The target is a phage protein from Acinetobacter baumannii.

Target sequence: MNLLPLAKLLQTKQVGITGQTIFVNMIPISAPKGVLLRNDLPGTEIDYELPGYFKTGFVVIVRDTSFDLAEQRMQRVSEVLTLNDTTVGDFHFNYCRPKTRPNAYPMSAGNLIELAAEYSVCGYEIKGE

Starting binder sequence: SAEELVVIASNFRYLKRNGIKDPFEQFKKELKANVMFINRSIKDYIRSKSKEEMKEVLRKEFKDLSDEDISKVVDIIKEVVEENQ

All structures and effects on binding described here are computed predictions, not measurements.

## Trial 1

Should I expect L31D to leave binding to the target intact, or change it?

Prediction: Change it, much for the worse, so the starting binder remains the working design. Binder L31, in helix 2, rests against target M26, and the variant cannot be placed reliably on the target. A charged carboxylate probably makes a poor partner for that nonpolar methionine.

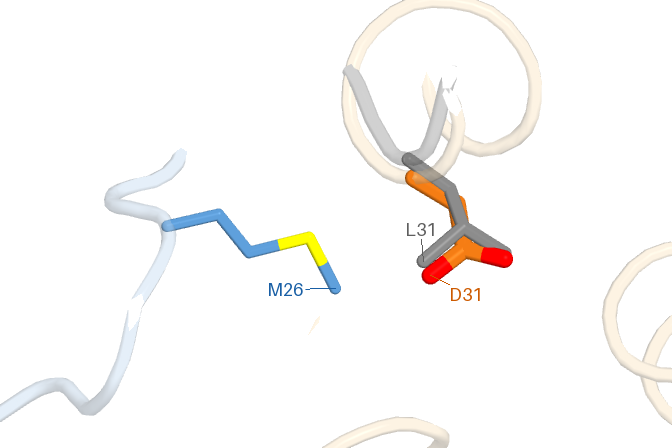
L31D beside target M26, overlaid on the earlier pose, with the old side chain gray, the new one orange and target residues blue. Only one of the repeated predictions is pictured each time, with dashes for its possible hydrogen bonds; the description keeps to bonds found in a majority of the models.

## Trial 2

Would L15M+F37G likely compromise the binder's hold on the target?

Prediction: Yes, likely severely, and the pair is dropped. Binder L15 touches target P28, while binder F37 lies against target N25 and R38 through L41, with backbone hydrogen bonds to target N25 and N39. No dependable complex emerges. Removing the broad aromatic ring is a plausible cause, though neither mutation is isolated.

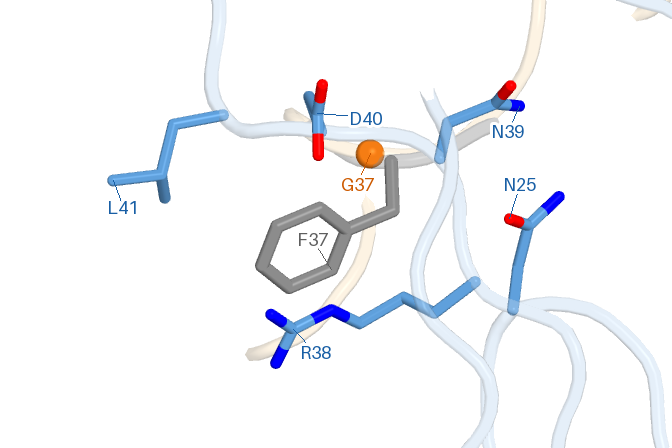
F37G, overlaid on the earlier pose, with target N25 and R38 through L41.

## Trial 3

Is the E3D+Y14F variant likely to gain or lose affinity for the target?

Prediction: Likely to gain affinity, and it becomes the working design. The shorter binder D3 keeps the salt bridge to target K8 but leaves target L4, which binder E4 now touches. Binder F14 retains the tyrosine's contacts with target Q20, F23, P28, S30 and A31, suggesting that the hydroxyl is dispensable. Either mutation could account for the gain.

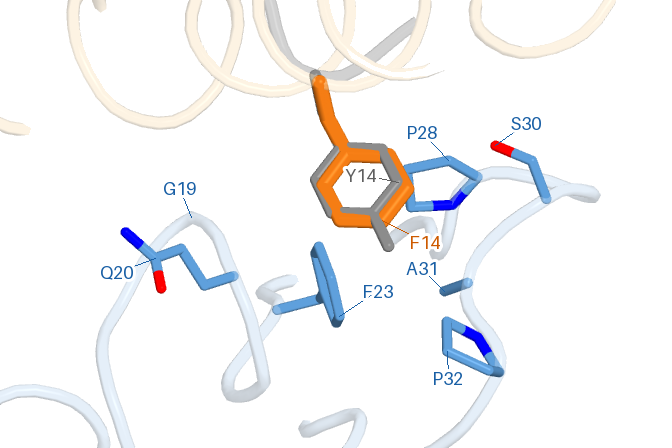
Y14F among target Q20, F23, P28, S30 and A31.

## Trial 4

True or false: with I8V, the binder no longer binds as well as the working design?

Prediction: True, it is expected to bind far less well, so I8 stays. Binder I8, in helix 1, meets target M26, which valine, one carbon smaller, hardly reaches. Binder E4, L15 and Q26 also lose their respective contacts with target L4, P28 and I29, suggesting a wider shift in the fit.

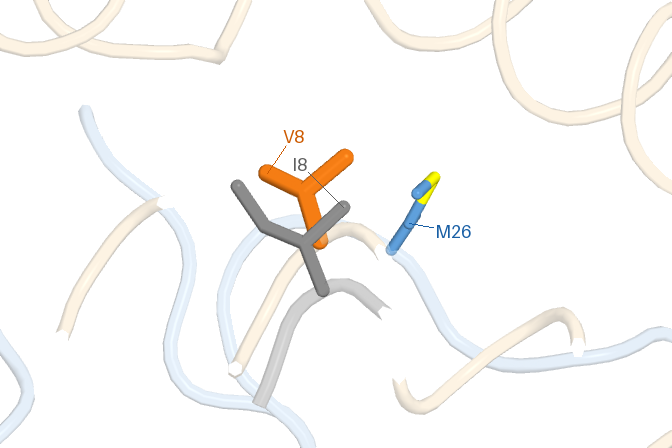
I8V beside target M26.

## Trial 5

Should M36P+F37Y+N39T be avoided?

Prediction: Yes, modelled binding drops steeply, and the set is discarded. Binder M36 touches target L41, binder F37 covers target N25, R38, D40 and L41, and binder N39 meets target M1. The variant's placement is uncertain. Proline may distort the end of helix 2 and its backbone hydrogen bonds to the target, but the three effects cannot be separated.

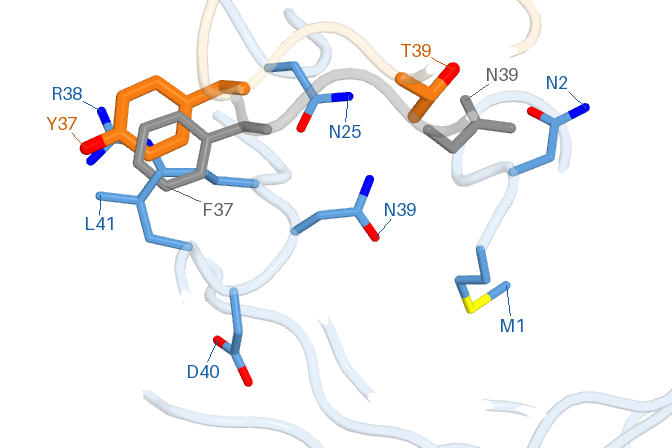
F37Y and N39T with target M1, N2, N25 and R38 through L41.

## Trial 6

Should I expect E30Q to preserve binding, or change it?

Prediction: Change it, greatly for the worse, so E30 is kept. Binder E30 sits against target P28 and hydrogen-bonds to the backbone of target I29. With glutamine, no convincing arrangement is found. The side chains are similar in size, so the carboxylate probably matters as a stronger acceptor for the backbone NH.

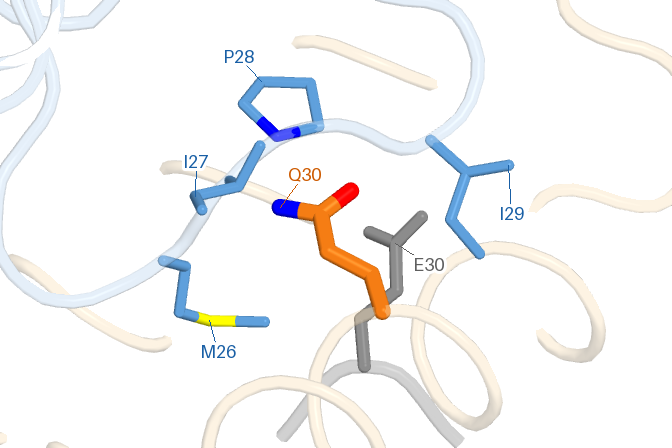
E30Q beside target M26 through I29.

## Trial 7

Would I38F likely compromise the binder's hold?

Prediction: Unlikely; the hold is expected to tighten, and I38F joins the working design. Binder I38, in the loop after helix 2, only grazes target N25, whereas phenylalanine lies against both target N25 and M26. The larger ring probably fills unused space. Binder F37 also gains contact with target N39, while binder V7 leaves target L4.

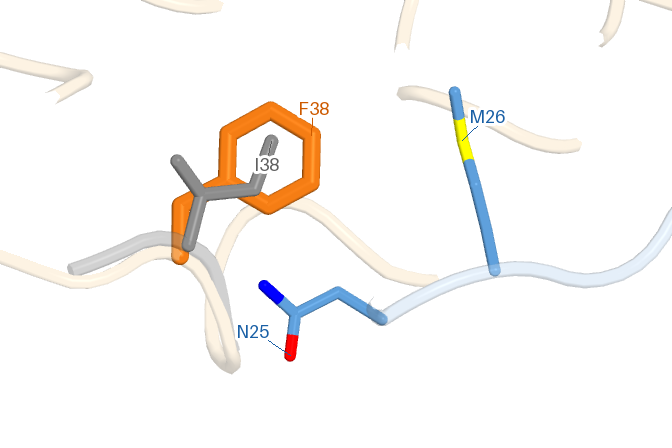
I38F with target N25 and M26.

## Trial 8

Is the S10N variant likely to gain or lose affinity?

Prediction: Likely to lose a great deal, so S10 stays. Binder S10, in helix 1, scarcely meets target G19, and asparagine adds a hydrogen bond to that residue's backbone. Binder E30 gains packing against target I29, but binder I8 and F37 lose packing against target M26 and N39, respectively. The new bond may come at the expense of the surrounding fit.

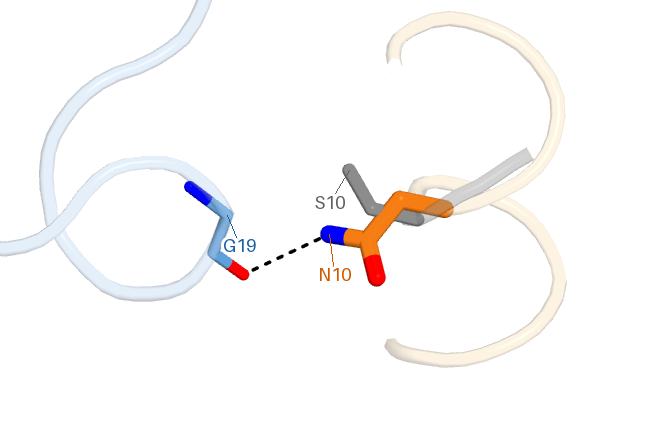
S10N beside target G19.

## Trial 9

True or false: with E4D, the binder no longer binds as well as the working design?

Prediction: True, computed binding is far weaker, and E4 is retained. Binder E4 only brushes target N2 and L4, and aspartate brushes just the latter, which hardly explains the drop. Indirect changes may matter more: although binder E30 gains packing against target I29, binder Q26 loses it, and target M26 loses both its contact with binder I8 and its backbone hydrogen bond with binder N11.

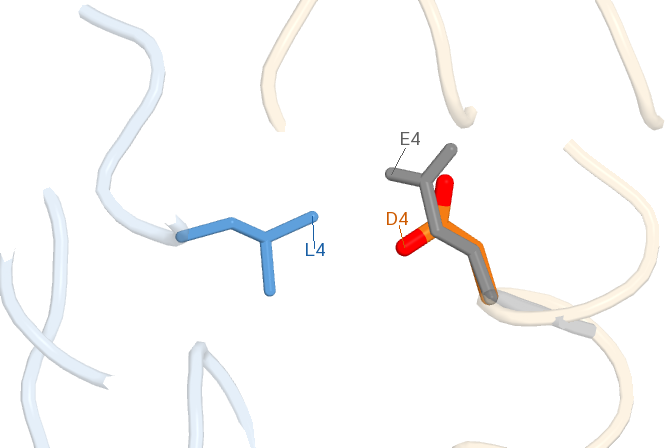
E4D near target L4, with the old binder overlaid on the new pose.

## Trial 10

Should I42N be avoided?

Prediction: Not necessarily; it is about neutral in the model, though it is not carried forward. Binder position 42, in helix 3, makes no lasting target contact with either side chain, which probably explains why a polar replacement is tolerated.

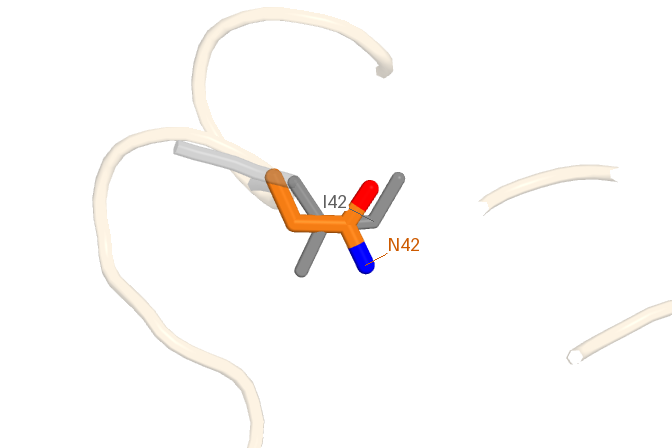
I42N, with no target residue near enough to draw.

## Trial 11

Should I expect I8V+N18D+N34F to leave binding intact, or change it?

Prediction: Change it, much for the worse, and the working design stands. Binder I8 and N34 both touch target M26, while binder N18 skims target S30. The variant has no trustworthy docked position. I8V was already damaging alone and may suffice here, leaving the other two effects unknown.

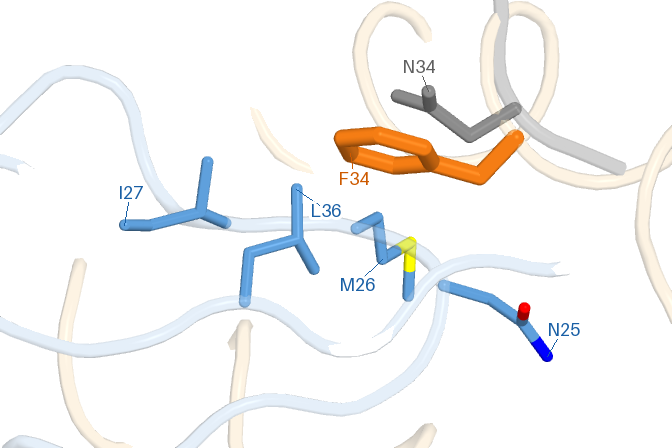
N34F, overlaid on the earlier pose, with target N25, M26, I27 and L36.

## Trial 12

Would D3E+F38L+N39T likely compromise the hold on the target?

Prediction: Yes, likely weakening it, so the set is dropped. Binder E3 keeps the salt bridge to target K8 and, along with binder V7, regains target L4. Binder T39 still meets target M1. However, binder L38 reaches only target N25, and binder I8 also leaves target M26. Reduced cover of that methionine is a plausible cause, though no mutation is isolated.

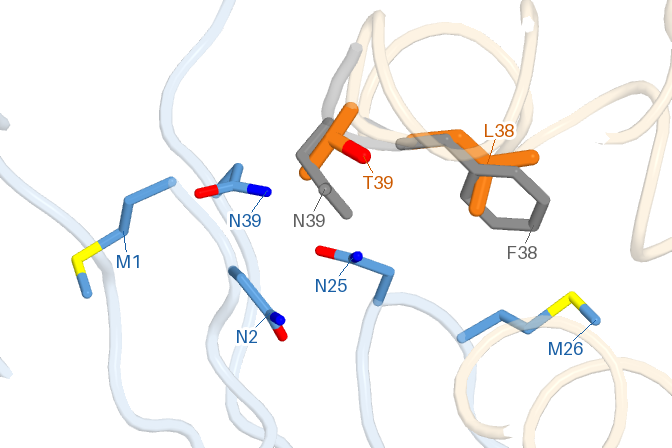
F38L and N39T with target M1, N2, N25, M26 and N39.

## Trial 13

Is the E4L+I20A variant likely to gain or lose affinity?

Prediction: Likely to lose heavily, and neither mutation is kept. The new leucine and binder D3 both settle against target L4, but alanine gives up the contact between binder loop residue I20 and target S30. Binder F14, Q26 and I8 also lose target S30, I29 and M26, respectively. These losses along one target loop appear to outweigh the added packing.

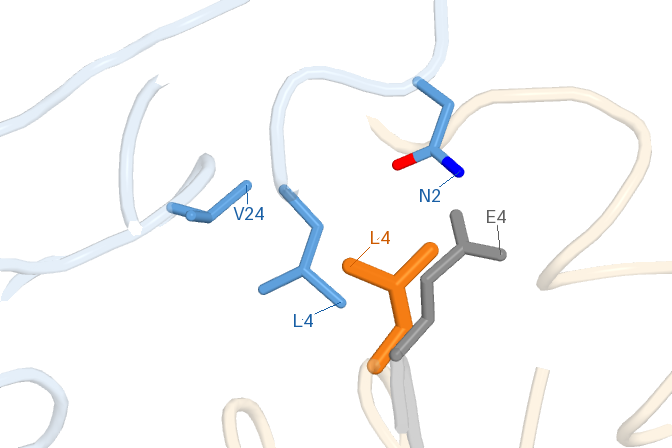
E4L with target N2, L4 and V24.

## Trial 14

True or false: with E30K, the binder no longer binds as well as the working design?

Prediction: True, it is expected to bind much less well, so E30 remains. Lysine trades the contact with target P28 and the hydrogen bond to the target I29 backbone for contact with target M26, and brings positive charge near target R63. Losing the acceptor and adding repulsion probably both hurt. Binder I8, L15 and Q26 lose contacts too.

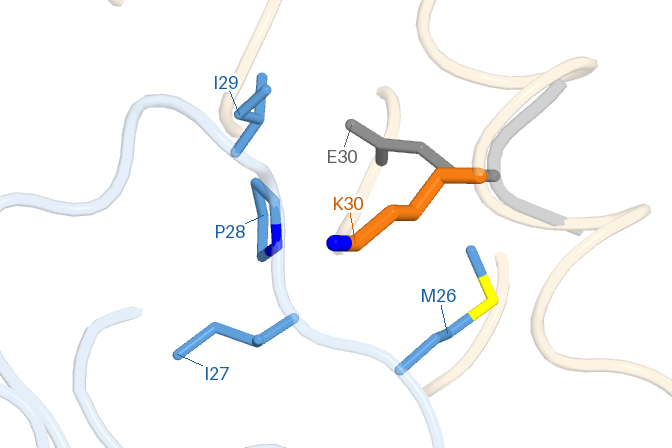
E30K beside target M26 through I29.

## Trial 15

Should F14M+E30N be avoided?

Prediction: Yes, modelled binding falls sharply, and the pair is discarded. Binder F14 spans target Q20, F23, P28, S30 and A31, and binder E30 bonds to the target I29 backbone. No reliable complex is obtained. Losing the carboxylate could be enough, as E30Q suggests, so the methionine cannot be judged.

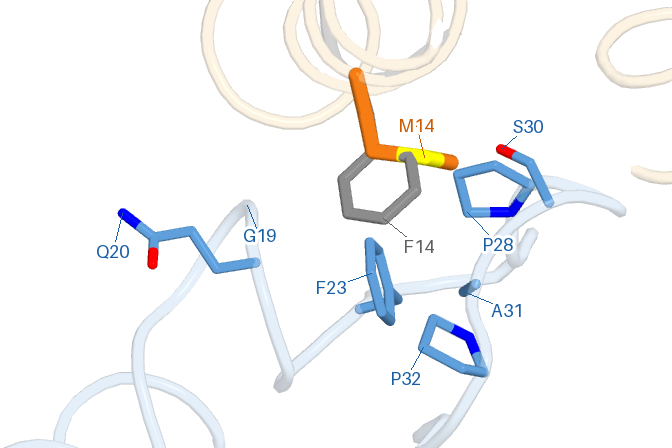
F14M, overlaid on the earlier pose, among target Q20, F23, P28, S30 and A31.

## Trial 16

Should I expect I20L+E30D+F37Q to preserve binding, or change it?

Prediction: Change it, far for the worse, leaving the working design as it is. Binder I20 meets target S30, binder E30 meets target P28 and I29, and binder F37 covers target N25 and R38 through L41. The variant cannot be positioned with confidence. Aspartate may be too short for the backbone bond, and glutamine lacks the ring's surface, but neither explanation is tested alone.

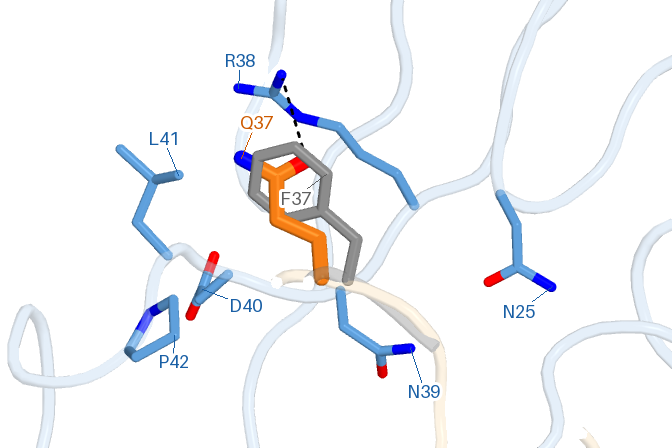
F37Q with target N25 and R38 through P42.

## Trial 17

Would F14I+F37Y+N84Y likely compromise the binder's hold?

Prediction: Unlikely; the hold is expected to tighten, and all three enter the working design. Binder I14 keeps target Q20, F23 and P28 but releases S30 and A31. Binder Y37 lies against target N25, R38 and L41, with backbone hydrogen bonds now to target N25 as well as N39. Binder position 84 has no stable contact before or after.

Elsewhere, binder S10 gains packing and a hydrogen bond at the target G19 backbone, and binder D3 packs against target K8. Target M26 loses its contact with binder I8 and its bond with binder N11. The new hydrogen bonds may outweigh these losses, but no single mutation can be credited.

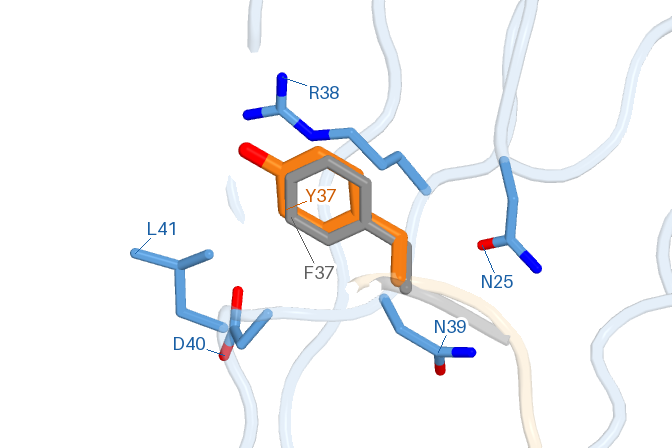
F37Y with target N25 and R38 through L41.

## Trial 18

Is the Y37R variant likely to gain or lose affinity?

Prediction: Likely to lose a great deal, so Y37 stays. Binder Y37 rests on target N25, R38 and L41, and arginine yields no credible placement. A flexible, positive side chain probably replaces the ring poorly and may repel target R38.

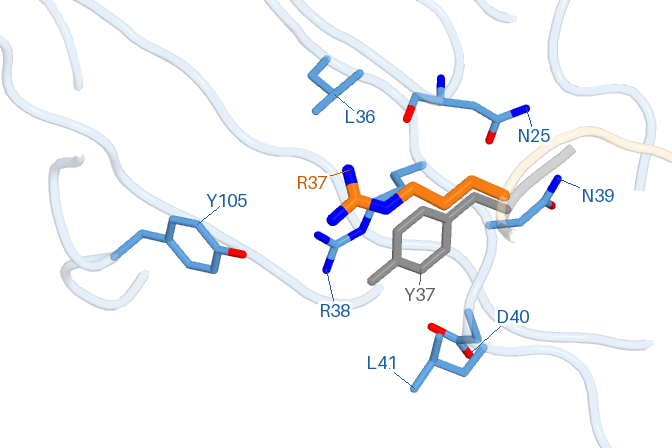
Y37R, overlaid on the earlier pose, with target N25, L36, R38 through L41 and Y105.

## Trial 19

True or false: with N18Y, the binder no longer binds as well as the working design?

Prediction: True, computed binding is far weaker, and N18 is kept. Binder N18, in helix 1, touches target S30 and hydrogen-bonds to both its backbone and side chain. With tyrosine, the binding arrangement becomes uncertain. The bulky ring probably cannot reproduce the compact amide's bonding geometry.

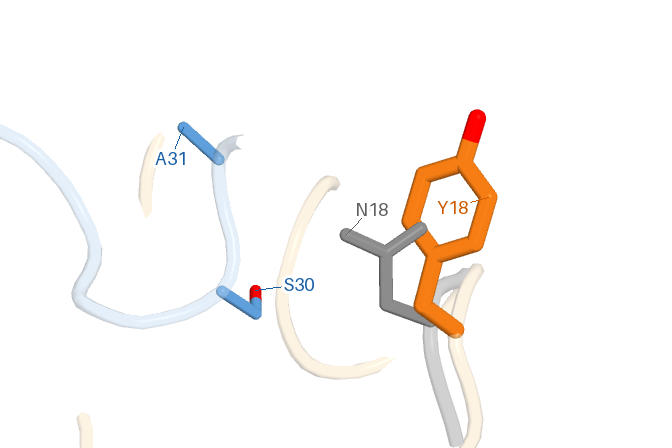
N18Y, overlaid on the earlier pose, beside target S30 and A31.

## What the predictions favor

The best design comes from trial 17 and differs from the start by E3D+Y14I+F37Y+I38F+N84Y. It is predicted to bind far better than the starting binder, with a confidently modelled interface.

Final binder sequence: SADELVVIASNFRILKRNGIKDPFEQFKKELKANVMYFNRSIKDYIRSKSKEEMKEVLRKEFKDLSDEDISKVVDIIKEVVEEYQ

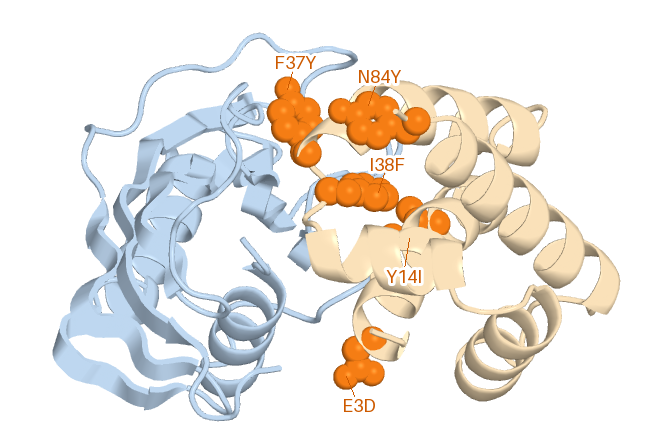
The final complex, with the target pale blue, the binder pale orange and side chains that differ from the start as orange spheres.

The predictions favor a binder that closely covers the target loop from N25 to S30. Binder F27, L31, N34 and F38 surround target M26, with nonpolar leucine preferred to aspartate at 31 and an aromatic ring favored at 38. Binder N11 lies along target M26 through P28, and nonpolar binder I14 and L15 cover target P28. Binder position 37 appears to need phenylalanine or tyrosine against target N25, R38 and L41.

The favored polar contacts are specific: glutamate at binder 30 for the target I29 backbone, asparagine at binder 18 for target S30, and a small serine at binder 10 for target G19. Either acidic residue at binder 3 pairs with target K8.

The predictions argue against replacing binder E30, removing the ring at binder 37, enlarging binder S10 or N18, or shortening binder E4 or I8. Even a conservative mutation, or one that adds a hydrogen bond, is disfavored when the surrounding fit suffers more than it gains.